The target, a ferredoxin subunit of a non-heme iron oxygenase from a Paracoccaceae bacterium: MSNWVEVCAEGVIEPEELKGFRVDGGDYIVCRSSEGDYFGLAGLCTHEQVKLCEGMIFDNVLECPKHFGTFDIKTGEALTAPVYKDLKTYPIKVEGGKIYLGL

The starting minibinder: SSEELKKRAKEIEEEYKNKYREVFAAVYESEDEELGKLIKQIQEVLRKLVRALKKAYTGEYDEKIVEKYKKKFDKIYEKALKVIEKLKKQQ

Modelled complex:
């Protein structure tokens, strides 16, 4: 059975933006694509344990703020050095005007 | 031409992203609170600047809006450079 955690209201996150959430000591992010869809990802960079919520999204690519490694926000795929390990993805559901992260 | 506009918009985007990256690197090296506040302002303006630049690809490019955000970015960036210089003198 999935553990659904309410993280924020729908619309709080603008397209090409992200927001960080800490749940039970874990760090997560919810990204919104340029198309308006939501994607859940692990919140720490796989190269160093830097909070990805402090970075930026351009063209649906998330850039880590420390060494500027990049990830695809839809798949978590590591795209450019120094990152080479993908981010874990988490399901998202939008229900009753709220966004839930599936842990 | 349309292709020249797209090329110029991309060059501006890369220039300003590099300025942003420079400041954020200094944030991590120093952990300075003032610089940390300035990087948040830089991110906000950079996002708006990039959105304006992308209109070169949709035919909705407005050079006045782009210049507005470049000037706003440059003011914050100059403040950040002054903080960085002060931090180097404290070493």
């Amino acid at each position: 059975m999935s553990n659904w955690v309410e993280v924020c209201a729908e619309g709080v996150i603008e397209p090409e933006e992200l927001k960080g959430f800490r749940v039970d000591g874990g760090d997560y992010i919810v990204c919104r694509s340029s198309e308006g869809d939501y994607f859940g990802l692990a919140g720490l960079c796989t190269h160093e344990q830097v909070k990805l919520c402090e970075g930026m999204i351009f063209d649906n690519v998330l850039e880590c703020p420390k060494h500027f490694g990049t990830f695809d926000i839809k798949t978590g795929e590591a795209l450019t050095a120094p990152v080479y390990k993908d981010l874990k993805t988490y399901p998202i559901k939008v229900e009753g005007g709220k966004i839930y992260l599936g842990l | 031409s349309s292709e020249e506009l797209k090329k110029r918009a991309k060059e501006i985007e890369e220039e300003y992203k590099n300025k942003y990256r420079e400041v954020f690197a200094a944030v991590y090296e120093s952990e300075d609170e003032e610089l940390g506040k300035l990087i948040k302002q830089i991110q906000e303006v950079l996002r708006k600047l990039v959105r304006a630049l992308k209109k070169a690809y949709t035919g909705e490019y407005d050079e006045k809006i782009v210049e507005k955000y470049k000037k706003k970015f440059d003011k914050i960036y100059e403040k950040a450079l002054k903080v960085i210089e002060k931090l180097k003198k404290q070493q």

The site centred on the target's strand residues M56, F58 and F68, together with V50, P65 and K66 in loops and the acidic E16, E17, E54, D59 and E63. The binder met it with its first two helices. All structures and outcomes here were computed, and none was checked by experiment.

## Step 1: L46F and R47E

In the binder's second helix, L46 lay against target M56 and F58, while R47 touched M56 and formed a salt bridge with target E17. Replacing both was predicted to impair binding severely. No reliable pose emerged. Glutamate probably repelled E17, although the bulkier phenylalanine may also have fitted poorly.

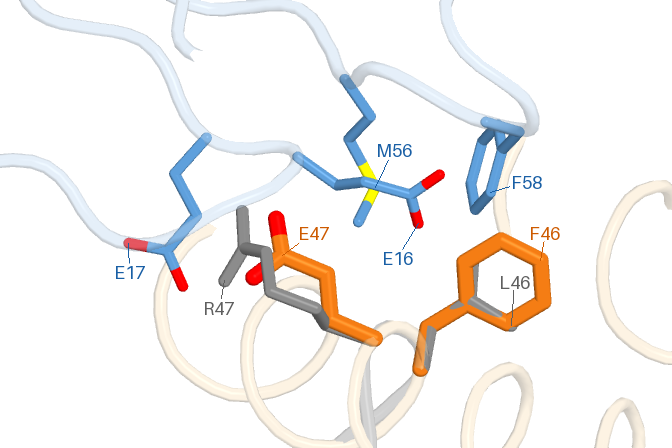
L46F and R47E laid onto the earlier pose near target E16, E17, M56 and F58, with old side chains gray, new ones orange and target residues blue. The close-ups each come from a single predicted structure, whose polar contacts are dashed; a bond that most other predictions lack is treated as absent in the text.

## Step 2: F24A and K54R

Binder F24, in the first helix, rested on target E54 and P65; binder K54, in the second, paired with target E16 and D59. The variant underperformed in silico. Arginine kept both salt bridges, whereas alanine touched only target F68. Lost packing at position 24 was the likelier cause, though neither replacement was tried alone.

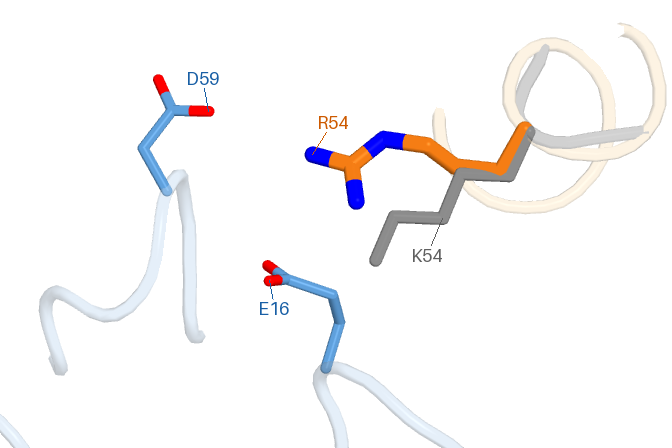
K54R beside target E16 and D59, with the old binder laid onto the new pose.

## Step 3: Y28T

The first-helix residue Y28 packed against target V50, P65 and K66. Threonine was predicted to destabilize the complex greatly. The binder found no dependable placement, perhaps because a short side chain could not cover those loops as the ring had.

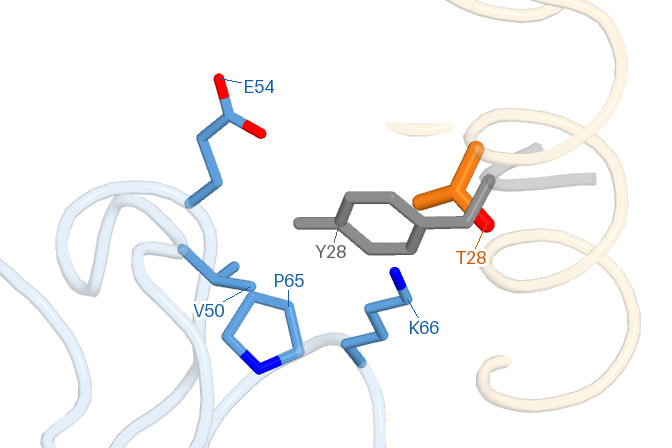
Y28T with target V50, E54, P65 and K66.

## Step 4: F24V

Binder F24, lying on target E54 and P65, became valine. This was predicted to improve binding, and the variant became the incumbent, the best design so far. Valine packed on target P65 and F68, and binder Y28 gained a hydrogen bond to target E54. Removing the ring may have made room for that bond while preserving more packing than alanine could.

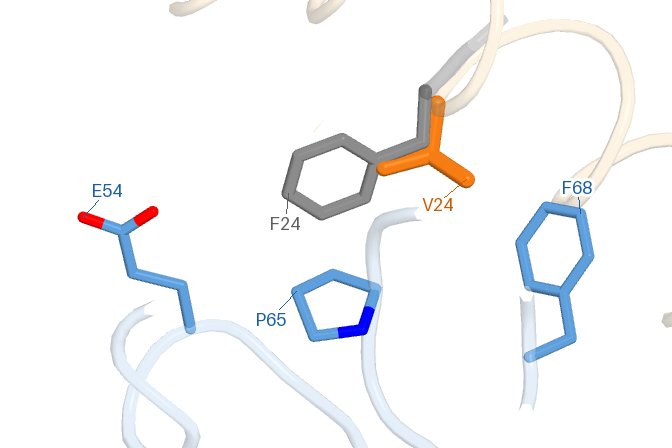
F24V with target E54, P65 and F68.

## Step 5: R21M

R21, in the binder's first helix, formed a salt bridge with target E63 and leaned on F68. Methionine was predicted to be very harmful. No credible pose remained, suggesting that a long nonpolar chain could not substitute for arginine's charged tip.

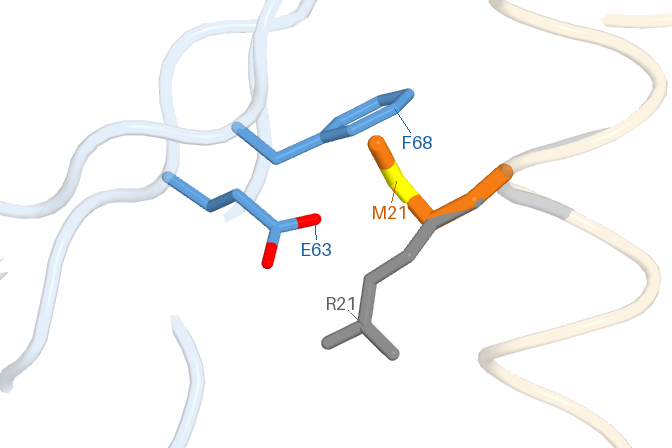
R21M laid onto the earlier pose near target E63 and F68.

## Step 6: R21F and K40R

Binder R21 again gave up its place against target E63 and F68, while second-helix K40, which had no lasting target contact, became arginine. The pair badly underperformed the incumbent in silico. The complex could not be modelled with confidence. As with methionine, the missing salt bridge was the natural suspect.

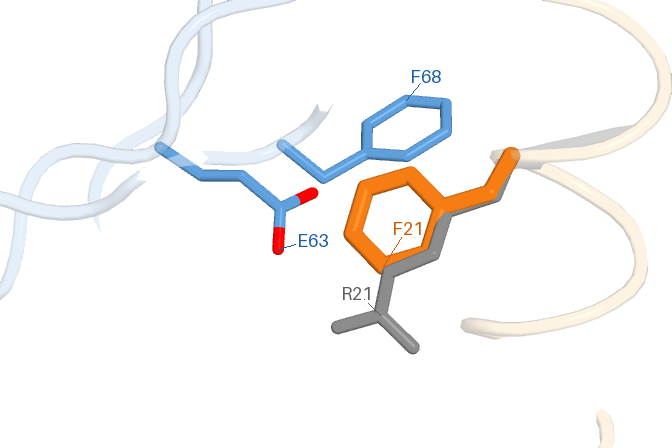
R21F laid onto the earlier pose near target E63 and F68.

## Step 7: A25S and K70R

First-helix A25 only grazed target F68, and third-helix K70 made no steady contact. Together the replacements were predicted to stabilize the complex, and both were carried forward. Serine brushed target K66 and F68, while arginine stayed clear of the interface. Such faint contacts did not explain the gain.

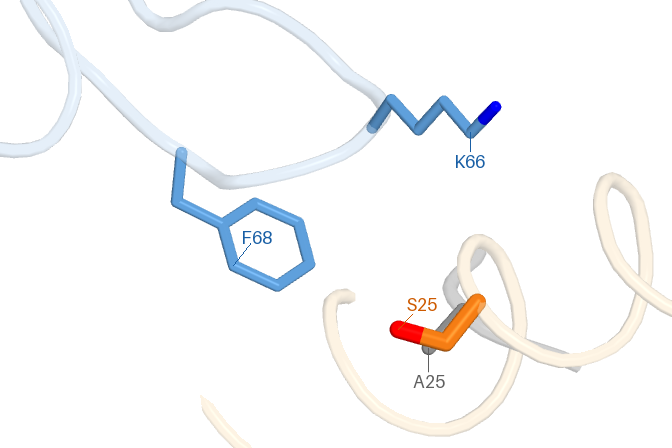
A25S with target K66 and F68.

## Step 8: Y28K

Binder Y28 now both covered target V50, P65 and K66 and hydrogen-bonded to E54. Lysine was predicted to impair binding sharply. It settled on target F68 in a shifted pose. Binder Y20 gained contacts with target F58 and E63, but R21 lost target E63 and F68, and Q43 lost its bond to the target E54 backbone. The ring had apparently helped position the whole binder.

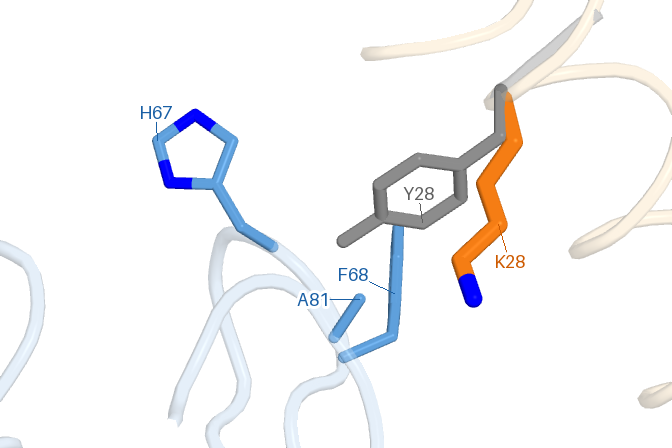
Y28K near target H67, F68 and A81, with the old binder laid onto the new pose.

## Step 9: K17Y and R21K

In the first helix, K17 lay along target F58, and R21 engaged target E63 and F68. This combination was predicted to be highly harmful. It yielded no convincing pose. Lysine retained the charge at 21 but may have lacked arginine's reach; tyrosine at 17 could equally have been responsible.

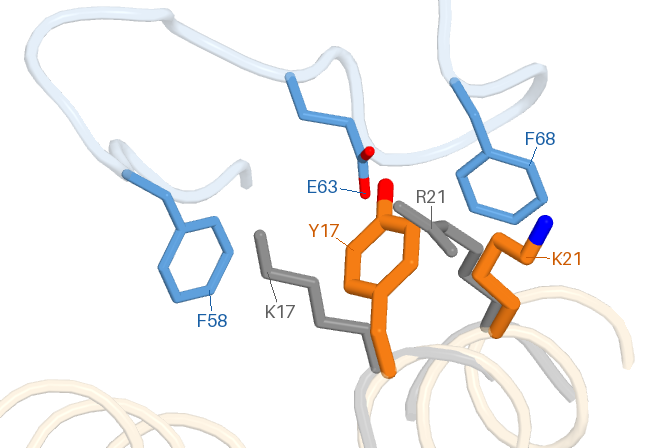
K17Y and R21K laid onto the earlier pose near target F58, E63 and F68.

## Step 10: Q43K and L46I

Second-helix Q43 hydrogen-bonded to the target E54 backbone and touched M56, while L46 spanned target M56 and F58. The incumbent outperformed this variant in silico. Lysine kept glutamine's contacts and added a salt bridge to target E54, but isoleucine no longer reached F58. The lost packing may have outweighed the new ion pair.

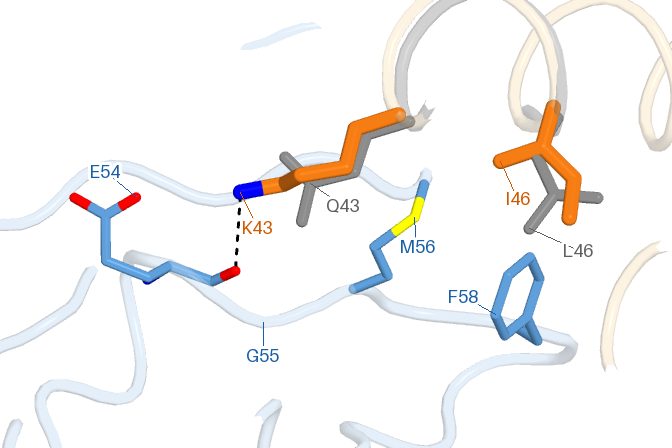
Q43K and L46I with target E54, G55, M56 and F58.

## Step 11: Y20I and L46I

First-helix Y20 and second-helix L46 both pressed on target M56, with L46 also meeting F58. Isoleucine at both positions was predicted to destabilize the complex markedly. No trustworthy pose was found. Side chains that branch near the backbone probably left this hydrophobic patch poorly covered.

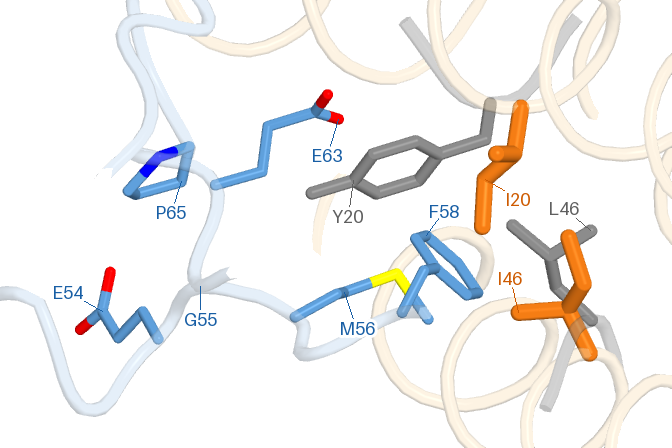
Y20I and L46I with target E54, G55, M56, F58, E63 and P65.

## Step 12: K17E

Binder K17, which packed on target F58, became glutamate. The charge reversal was predicted to be severely harmful. The binder lost any well-defined pose. Glutamate offered the ring less nonpolar chain and probably faced repulsion from this acidic site, where binder E13 already sat near target D59.

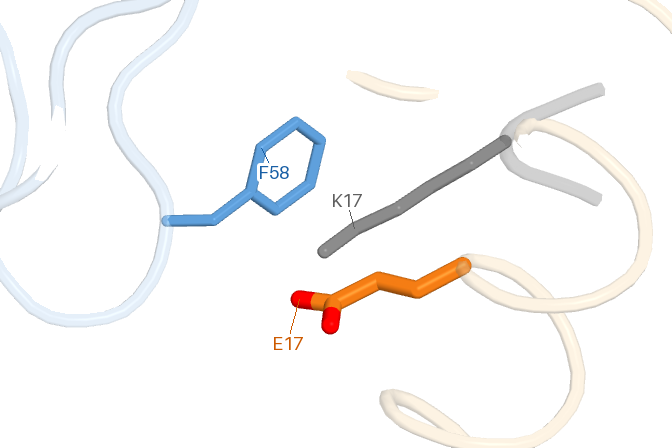
K17E with target F58.

## Step 13: R21K and R47F

Binder R21 paired with target E63 and lay on F68; R47 paired with target E17 and lay on M56. Replacing both arginines was predicted to impair binding heavily. The pose was again uncertain. Either the shorter lysine or the uncharged phenylalanine could have weakened the hold on the target's acidic residues.

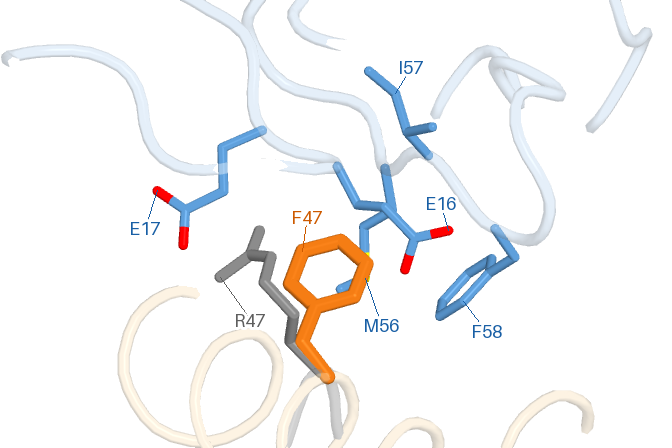
R47F laid onto the earlier pose near target E16, E17, M56, I57 and F58.

## Step 14: V50K

The binder's own V50, in its second helix, packed on target F58. Lysine was predicted to be harmless but no improvement, so the incumbent stayed. It kept F58 and hydrogen-bonded to the backbone of target E16 and I57. However, binder R47 lost its target E17 salt bridge and M56 packing, and R51 its bond to the target P15 backbone. Gains and losses seemingly cancelled.

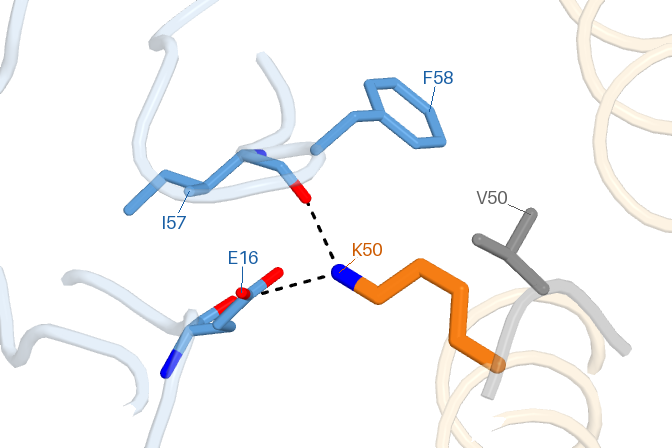
Binder V50K with target E16, I57 and F58.

## Step 15: I39N and V50I

In the second helix, I39 had no persistent target contact, and V50 sat against target F58. The two replacements were predicted to be helpful and joined the incumbent. Asparagine made no steady contact either. Isoleucine stayed on target F58, which binder Y20 now also reached, although R51 lost its bond to target P15. Fuller burial of F58 was a plausible reason, but neither replacement was isolated.

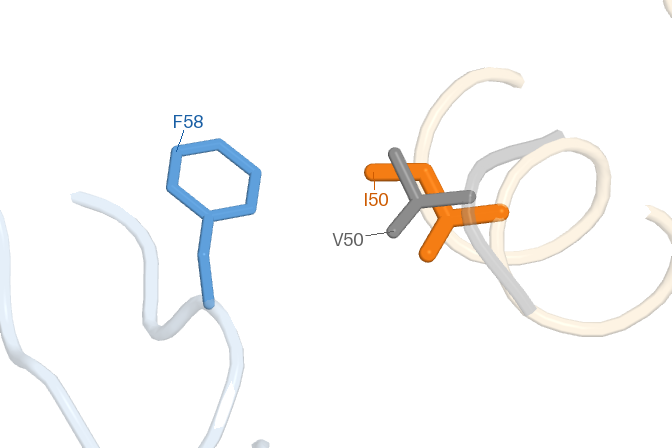
Binder V50I with target F58.

## Step 16: L46H and K54A

Binder L46 covered target M56 and F58, and binder K54 bridged target E16 and D59. This variant underperformed by a wide margin in silico. It had no reliable pose, perhaps because a polar ring entered the hydrophobic centre just as the flanking salt bridges disappeared.

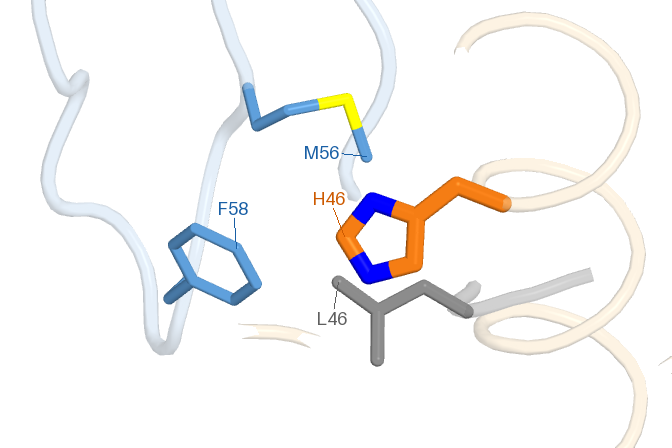
L46H with target M56 and F58.

## Step 17: Y28S

Serine replaced binder Y28, the partner of target V50, E54, P65 and K66. It was predicted to impair binding. Serine barely reached target P65 and K66, again suggesting a need for the ring. The contacts did not explain why it cost less than threonine had.

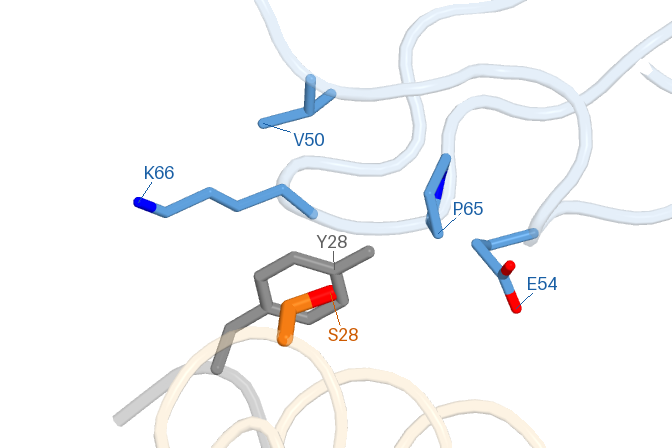
Y28S with target V50, E54, P65 and K66.

## Step 18: L46R

Binder L46, seated on target M56 and F58, became arginine. A large destabilization of the complex was predicted. Arginine paired with target E63 and the pose shifted: binder K10 and E13 moved onto target F58, while K17 left it and Y20 left target M56. The charge probably sought a partner at the expense of the central packing.

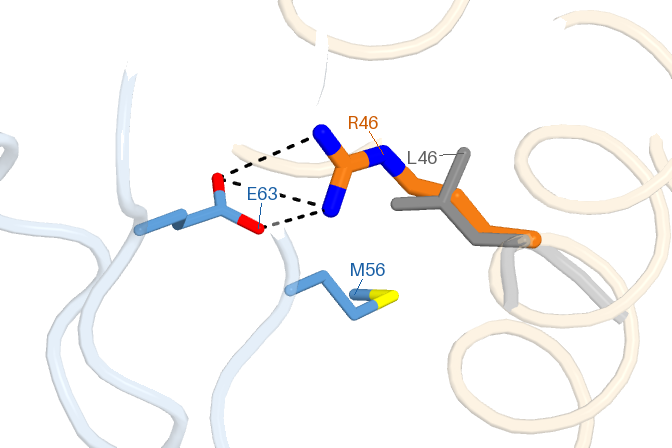
L46R near target M56 and E63, with the old binder laid onto the new pose.

## What the target wanted

The best design carried F24V, A25S, I39N, V50I and K70R, had a confidently modelled interface, and far outperformed the start in silico: SSEELKKRAKEIEEEYKNKYREVVSAVYESEDEELGKLNKQIQEVLRKLIRALKKAYTGEYDEKIVEKYRKKFDKIYEKALKVIEKLKKQQ

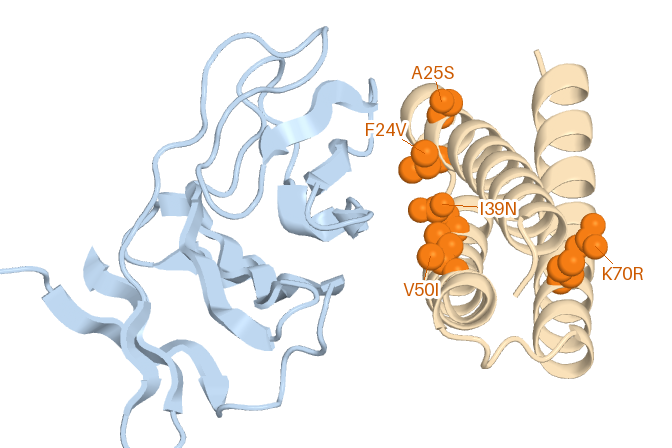
The final complex, with the target pale blue, the binder pale orange and side chains that differ from the start as orange spheres.

The predictions favored a hydrophobic centre over target M56 and F58, supplied by binder Y20, L46 and I50, with K17 alongside. Beside it they favored compact valine at 24, against target P65 and F68, and tyrosine at 28, covering the loops and bonding to target E54. Around the acidic rim they favored keeping binder R21 for target E63, R47 against target E17 and M56, K54 for target E16 and D59, and Q43 for the target E54 backbone, although only R21 was replaced singly.

They argued against glutamate at binder position 17, loss of the arginine at 21 or the ring at 28, and charge at 46. Every variant lacking leucine at 46 fared worse, and a new salt bridge was not enough where central packing was lost.